# Design review: a minibinder for a Vibrio hepatarius creatininase family protein

Target, a creatininase family protein from Vibrio hepatarius: MELEVCNEQQAIKLLSEAKVALLPLGATEPHGNHLPLATDTLLATEFAKRIDQHFGEETVLLPTIPFGQVWSLQHFAGAIDIGTELLSELLTKIARNMREYGVDTLAVINTHFGNFDAMKTAARALKAEGVTLISITWPGTRNIALQLQESASPHPSFMHADEIETSLACYLIPDSVDLDSAQANYPEFPPHFSSVPFHWTEFSNTAVLGDPTKASAEKGEKLVQASLEAAIQIITDFKGIRK

Starting binder, 64 residues: GEEKLEEMKPFGFVWGVANSEVEDIAKKMAKVDDPDEFFEWLKENYIQFAIGFDSAEELADEFM

This is the structural model for those sequences.
């Protein structure tokens, strides 16, 4: 149930019944010409809504955080980097507020890989206080993505606004996707890319890493169904919500 | 190796890694002796699990 649309009486009831808080976590950064800067935010919101729909009264859906750690892309127009330290503190404080209502588990529904260090830091700090932070980022998708992907990977570990992410968007946020504007981009990575930090403007003309032209809503549906099943299972098994 | 699978599953859940994905990780770990090589594979294939460790040494001490 969505907290932000509740009046005071509705919020009291929702928080008294909820076992897990769902926090959608996005970012503001470029995703090429075919996707909006809000892509991570919109994807996190829509995916978390589907998780919340499954659990009904047992989850409370929090407002989406639309900012994240985006240092790598901060020189592309529209990127807004709040850094790892500030984001970690924000996650920790939100979790502590939820604990005051008896909700001692926060599942962060994250769609941006730059947010990982903040979630890690927050999870460790909260564990000492008896509060659980579960980090959820497209679980269960690796093997099905390998089966579905037609395009070559741009790098063993780095992709952005590519075939897979764009396919997720085609299914979850179809009104925000302009496939006719999609363009592949396979820049040459610098020789020390794994050893020292680079802003992506130093080696790429666009934020795109990969080939979004191969994306489809059909691929997105399969990816989301697999990931939703995995996310539901993780939350169910860890917290024991299902009886 | 694979004998650590049941210990790895609770760790995987905190980092959003499904049981079937932890099974893939355990199978790969059984085939690779070098912790640095395994940790690089893990970062490429299951970054969510890799982020739970500060280094290849920490991962090796815990599960290898």
């Amino acid at each position: 149930m969505e907290l932000e649309v509740c009046n005071e009486q509705q919020a009291i009831k929702l928080l008294s019944e909820a076992k897990v808080a769902l926090l959608p976590l996005g970012a503001t950064e470029p995703h090429g010409n075919h996707l909006p800067l809000a892509t991570d935010t919109l994807l996190a919101t829509e995916f978390a809504k589907r998780i919340d729909q499954h659990f009904g009264e047992e989850t409370v859906l929090l407002p989406t955080i639309p900012f994240g750690q985006v240092w790598s892309l901060q020189h592309f127009a529209g990127a807004i980097d709040i850094g790892t330290e500030l984001l970690s503190e924000l996650l920790t404080k939100i979790a502590r507020n939820m604990r005051e209502y008896g909700v001692d588990t926060l599942a962060v529904i994250n769609t941006h890989f730059g947010n990982f260090d903040a979630m890690k830091t927050a999870a460790r700090a909260l564990k000492a206080e008896g509060v659980t932070l579960i980090s959820i980022t497209w679980p269960g998708t690796r093997n099905i993505a390998l089966q579905l992907q037609e395009s070559a990977s741009p790098h063993p570990s780095f992709m952005h606004a590519d075939e897979i992410e764009t396919s997720l968007a085609c299914y979850l946020i179809p009104d925000s996707v302009d496939l006719d504007s999609a363009q592949a981009n396979y820049p040459e990575f610098p020789p020390h890319f794994s050893s020292v930090p680079f802003h992506w403007t130093e080696f790429s003309n666009t934020a795109v890493l990969g080939d979004p032209t191969k994306a489809s809503a059909e691929k997105g549906e399969k990816l989301v169904q697999a990931s939703l099943e995995a996310a539901i299972q993780i939350i169910t098994d860890f917290k024991g919500i299902r009886k | 190796g694979e004998e650590k699978l049941e210990e790895m599953k609770p760790f995987g859940f905190v980092w959003g890694v499904a049981n079937s994905e932890v099974e893939d990780i355990a199978k790969k770990m059984a085939k690779v002796d070098d912790p640095d090589e395994f940790f690089e594979w893990l970062k490429e294939n299951y970054i969510q699990f890799a982020i739970g460790f500060d280094s290849a040494e920490e991962l090796a001490d815990e599960f290898m």

The site centers on a target strand, whose S135 forms backbone hydrogen bonds with binder V14 and G16. Around it lie a helix bearing F116, K120 and R124, another running through A230 to I241, and the stretch from T137 to N143. Residues numbered above 100 are always the target's. All structures and outcomes here are computed, not measured.

## Candidate 1: V14A, V17D

V14, in binder helix 1, pairs with target S135 and rests against F238, while V17 in the following loop grazes I234. Given V14A and V17D, the model would expect greatly diminished binding. No reliable pose emerges. Trimming one valine and charging the other may suit this hydrophobic patch poorly. The starting design remains the running best.

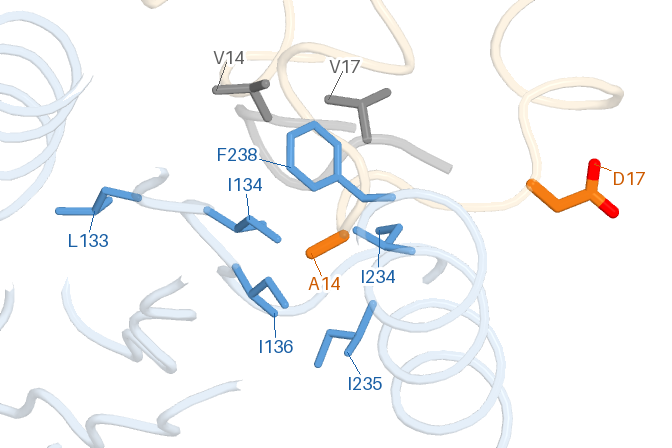
V14A and V17D overlaid on the earlier pose near target I234 and F238, with old side chains gray, new ones orange and target residues blue. These views use one predicted model apiece and draw its polar contacts as dashes; a bond that most other predictions lack is treated as absent in the text.

## Candidate 2: Y46P, D54Y

Both are loop positions: Y46 lies against target R142, and D54 forms salt bridges with K120 and R124. Predicted affinity for the variant drops sharply, and its placement is uncertain. Either the lost charge pairing or proline's backbone constraint could be responsible.

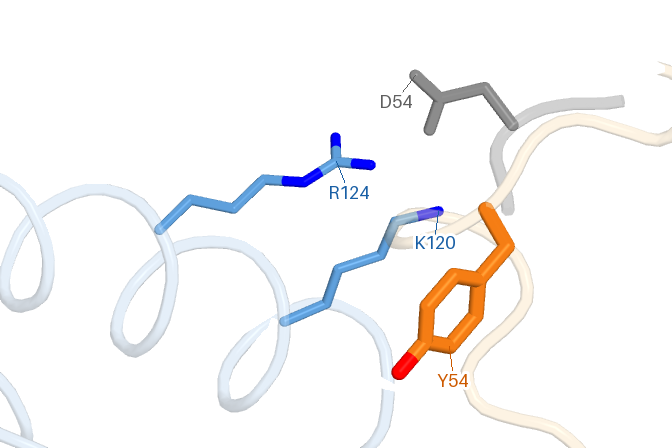
D54Y overlaid on the earlier pose beside target K120 and R124.

## Candidate 3: A18V, I51T

Loop residue A18 brushes target A230 and I234. I51, in helix 4, contacts F116 and hydrogen-bonds through its backbone to K120. Modelled binding deteriorates severely, with no dependable pose. Valine may crowd the target helix, or polar threonine may be a poor partner for F116.

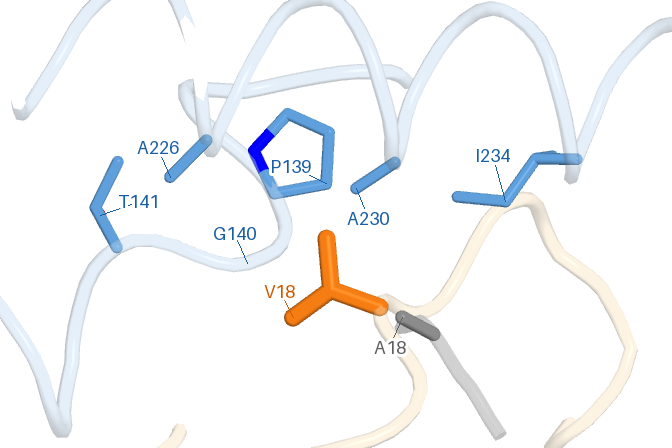
A18V overlaid on the earlier pose near target P139, A230 and I234.

## Candidate 4: F13Y, F38M, E44I

F13, in helix 1, sits against target I234 and D237. In helix 3, F38 has no persistent target contact and E44 touches P156. Here the mutations raise predicted binding substantially, and all three enter the running best.

Y13 hydrogen-bonds to D237 and packs against D237, F238 and I241. I44 keeps the P156 contact, and M38 stays off the interface. Binder N19 gains hydrogen bonds to Q233 and D237, while V14 loses F238. Tyrosine plausibly suits a helix that mixes hydrophobic and acidic groups, but its contribution is not isolated.

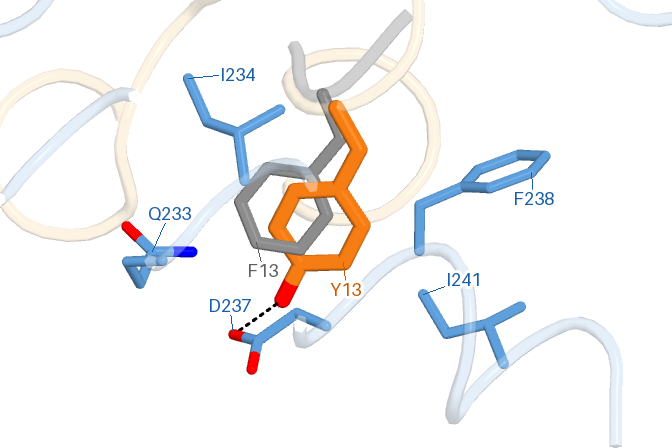
F13Y with target I234, D237, F238 and I241.

## Candidate 5: P10Y, V14I, K27E

In helix 1, P10 just reaches target I241 and V14 pairs with S135. K27, in helix 2, has no stable target partner. Given these mutations, the model would expect much weaker binding, so candidate 4 stands. Y10 packs against I241 and I14 retains the backbone bond, leaving the decline unexplained by contacts.

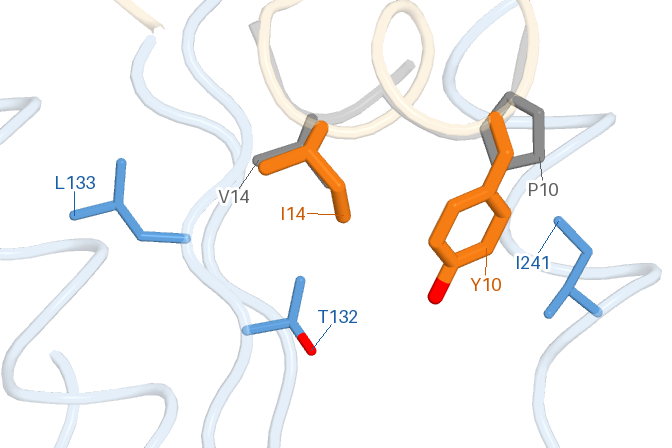
V14I and P10Y with target T132, L133 and I241.

## Candidate 6: G16A, E21V

Loop residue G16 pairs with the backbone of target S135. E21, in helix 2, lies against G140 and hydrogen-bonds to its backbone. Predicted affinity falls steeply, and the pose is unresolved. An added methyl group may disturb the strand pairing, and valine cannot reproduce glutamate's side-chain hydrogen bond.

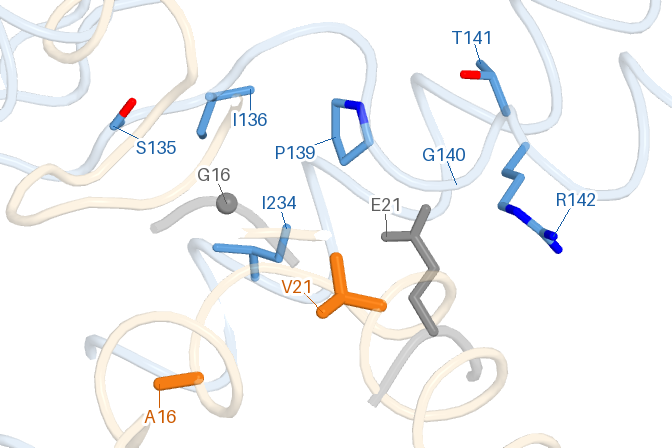
G16A and E21V overlaid on the earlier pose near target S135 and G140.

## Candidate 7: Y46E, I47L

Y46 leans on target R142, and I47, in helix 4, on F116. Computed binding deteriorates markedly, without a trustworthy pose. Glutamate could complement arginine's charge, but the aromatic surface of Y46 or the branching of I47 may matter more.

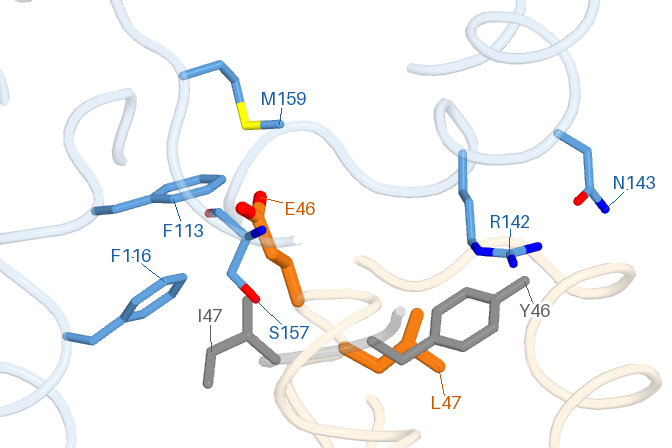
Y46E and I47L overlaid on the earlier pose near target F113, F116 and R142.

## Candidate 8: N19S, D54I

N19, in helix 2, hydrogen-bonds to target Q233 and D237, while D54 pairs with K120 and R124. Here the mutations lower predicted binding greatly, and the binder cannot be placed reliably. Serine may be too short to reach D237, and isoleucine removes the negative charge, as tyrosine does in candidate 2.

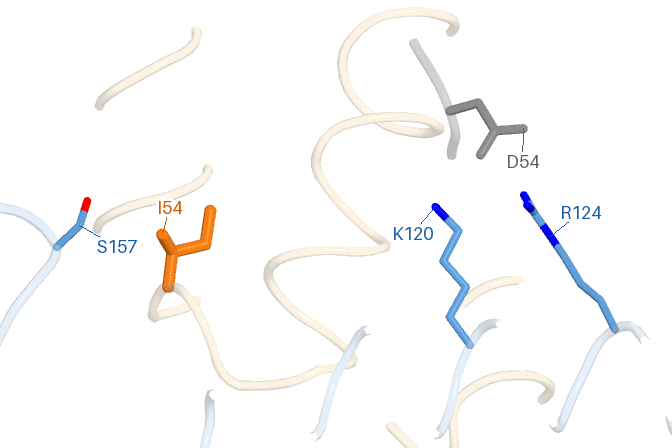
D54I overlaid on the earlier pose beside target K120 and R124.

## Candidate 9: D24E, I51L

D24, in helix 2, hydrogen-bonds to target N143, and I51 engages F116 and K120. Given D24E and I51L, the model would expect strongly diminished binding. Both replacements keep those contacts, but binder Y13 loses I241 and N19 loses Q233. Small changes in length and branching may shift the binder enough to loosen contacts elsewhere.

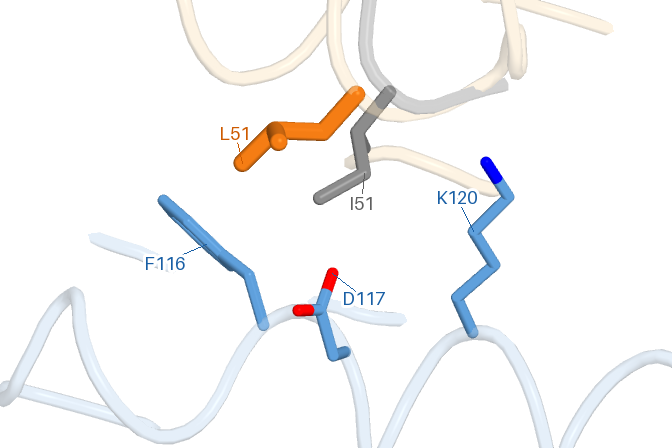
I51L with target F116, D117 and K120.

## Candidate 10: P10Y, S20D

P10 skims target I241, and S20, in helix 2, makes no lasting target contact. Predicted affinity goes up, and both mutations join the running best. Y10 now rests on I241, while D20 has no steady partner. The ring may cover more hydrophobic surface, but the same contact appears in candidate 5, so it cannot simply take the credit.

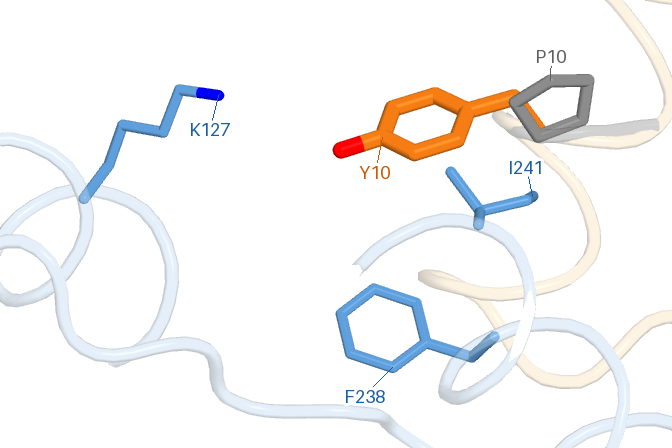
P10Y with target K127, F238 and I241.

## Candidate 11: E21I, Q48F

E21 hydrogen-bonds to the target backbone at G140. Q48, in helix 4, does so at T137 and also contacts F116. Modelled binding deteriorates heavily, leaving no credible pose. Neither new side chain can hydrogen-bond, which probably leaves target backbone groups unsatisfied.

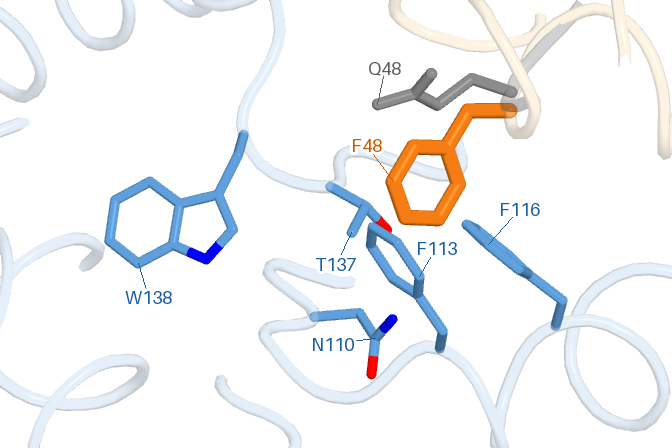
Q48F overlaid on the earlier pose near target F113, F116 and T137.

## Candidate 12: Y10W, A18G

In the running best, Y10 packs against target I241 and A18 against A230. Here the pair lowers expected binding by a wide margin, and the pose is uncertain. Tryptophan may be too bulky, or glycine may sacrifice packing and loosen the loop.

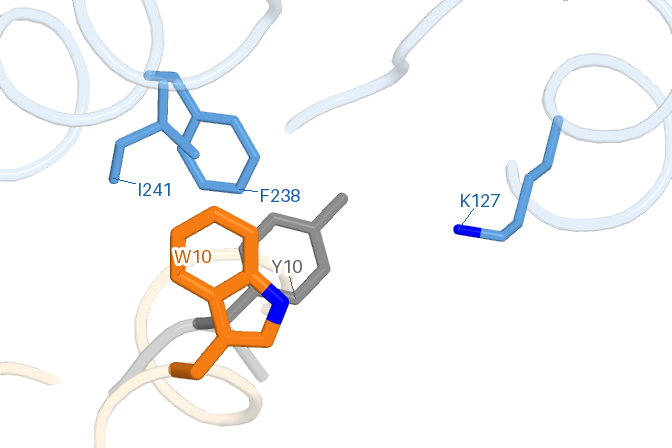
Y10W with target K127, F238 and I241.

## Candidate 13: V17I, G52A

V17 lightly touches target I234, while G52, in helix 4, has no consistent target contact. Given these mutations, the model would expect far weaker binding. I17 still only grazes I234, A52 brushes K120 and R124, and binder Y13 gains I234. These contacts do not explain the loss, although glycine might permit a backbone turn that alanine resists.

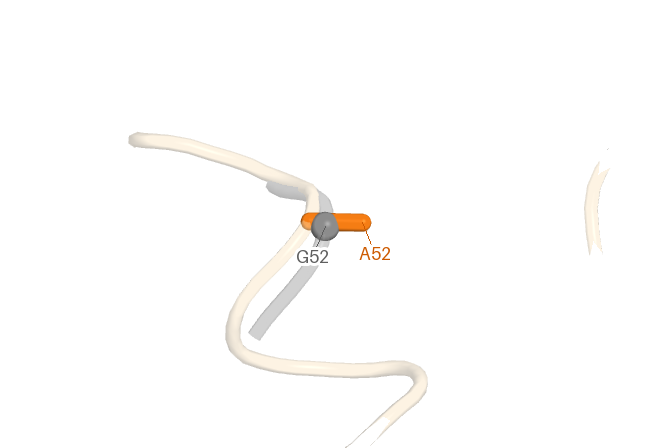
G52A, with no target residue near enough to draw.

## Candidate 14: W41E, G52E

W41, in helix 3, makes marginal contact with target R142, and G52 has no regular partner. Predicted affinity goes far down, with no reliable placement. Removing tryptophan may destabilize the binder's fold, and losing G52 may again strain its backbone.

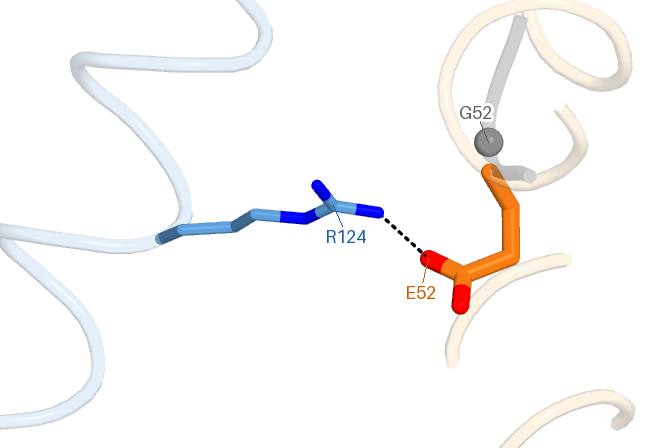
G52E beside target R124.

## Candidate 15: Y13L, N19K

Y13 hydrogen-bonds to target D237 and covers F238 and I241, while N19 bonds to Q233 and D237. Computed binding deteriorates, though less than in the earlier losses. L13 contacts I234, D237 and F238, K19 forms a salt bridge with D237, and binder A18 loses A230. The new charge pair apparently does not repay the lost hydrogen bonds and packing.

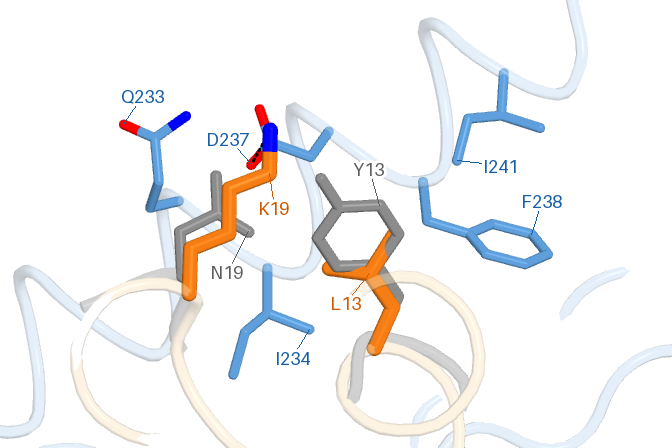
Y13L and N19K with target Q233, D237, F238 and I241.

## Candidate 16: I44L, N45V

In helix 3, I44 touches target P156, and N45 both packs against R142 and hydrogen-bonds to it. Here the mutations lower predicted binding sharply, and no clear pose results. Valine's lack of a polar group is a plausible cause, though leucine may contribute. Candidate 10 remains the running best.

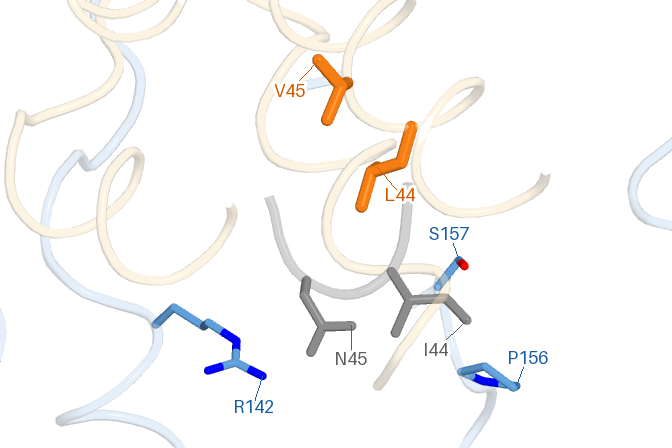
I44L and N45V overlaid on the earlier pose near target R142, P156 and S157.

## Candidate 17: V14I, K27E

V14 pairs with the backbone of target S135, and K27 makes no sustained target contact. Given V14I and K27E, the model would expect improved binding, and both are kept. I14 preserves the pairing and reaches F238, binder Y13 gains I234, and E27 stays off the interface.

Isoleucine may fill the hydrophobic patch better, but context matters. Candidate 5 differs from this sequence only in lacking S20D, and its predicted binding is much weaker. That points to position 20, for reasons the contacts do not reveal.

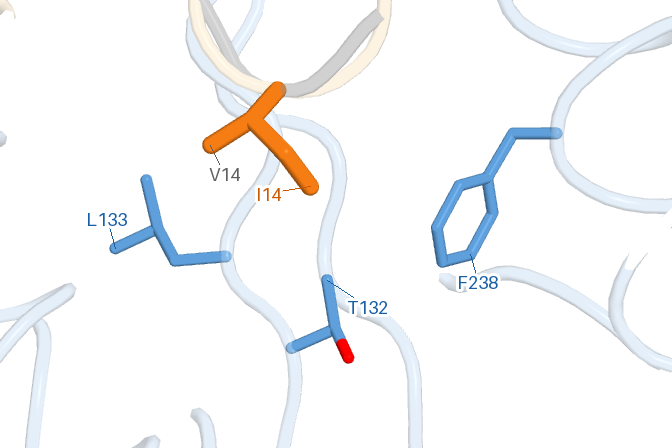
V14I with target T132, L133 and F238.

## The final design

Candidate 17 is the overall best, carrying P10Y, F13Y, V14I, S20D, K27E, F38M and E44I. Its interface is modelled with confidence, and its predicted binding is far better than the starting design's.

Final sequence: GEEKLEEMKYFGYIWGVANDEVEDIAEKMAKVDDPDEMFEWLKINYIQFAIGFDSAEELADEFM

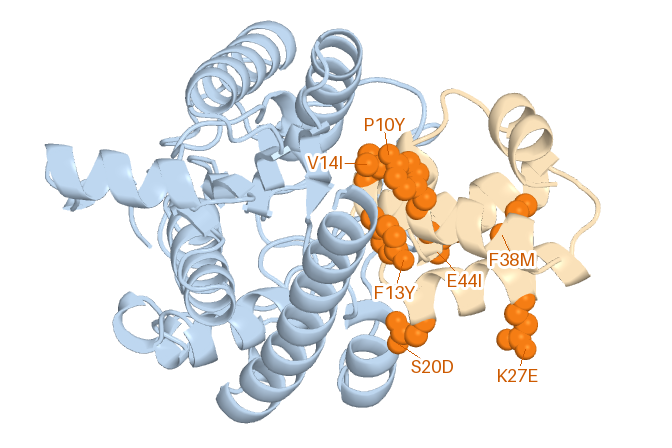
The final complex, with the target pale blue, the binder pale orange and side chains changed from the start as orange spheres.

## What this target wants

The predictions favor backbone pairing with target S135 through binder positions 14 and 16. Along the target's A230 to I241 helix, they favor tyrosines at 10 and 13, isoleucine at 14, a small alanine at 18 and a hydrogen-bonding asparagine at 19, accompanied by D20.

Elsewhere they favor polar side chains: E21 and Q48 for the target backbone, D24 for N143, and N45, beside aromatic Y46, for R142. Hydrophobic I47 and I51 cover target F116, and acidic D54 meets K120 and R124.

The predictions disfavor variants that replace these polar contacts with hydrophobic groups, add side chains at G16 or G52, or swap interface isoleucines for leucine. Because every candidate combines mutations, these preferences for individual positions remain inferences.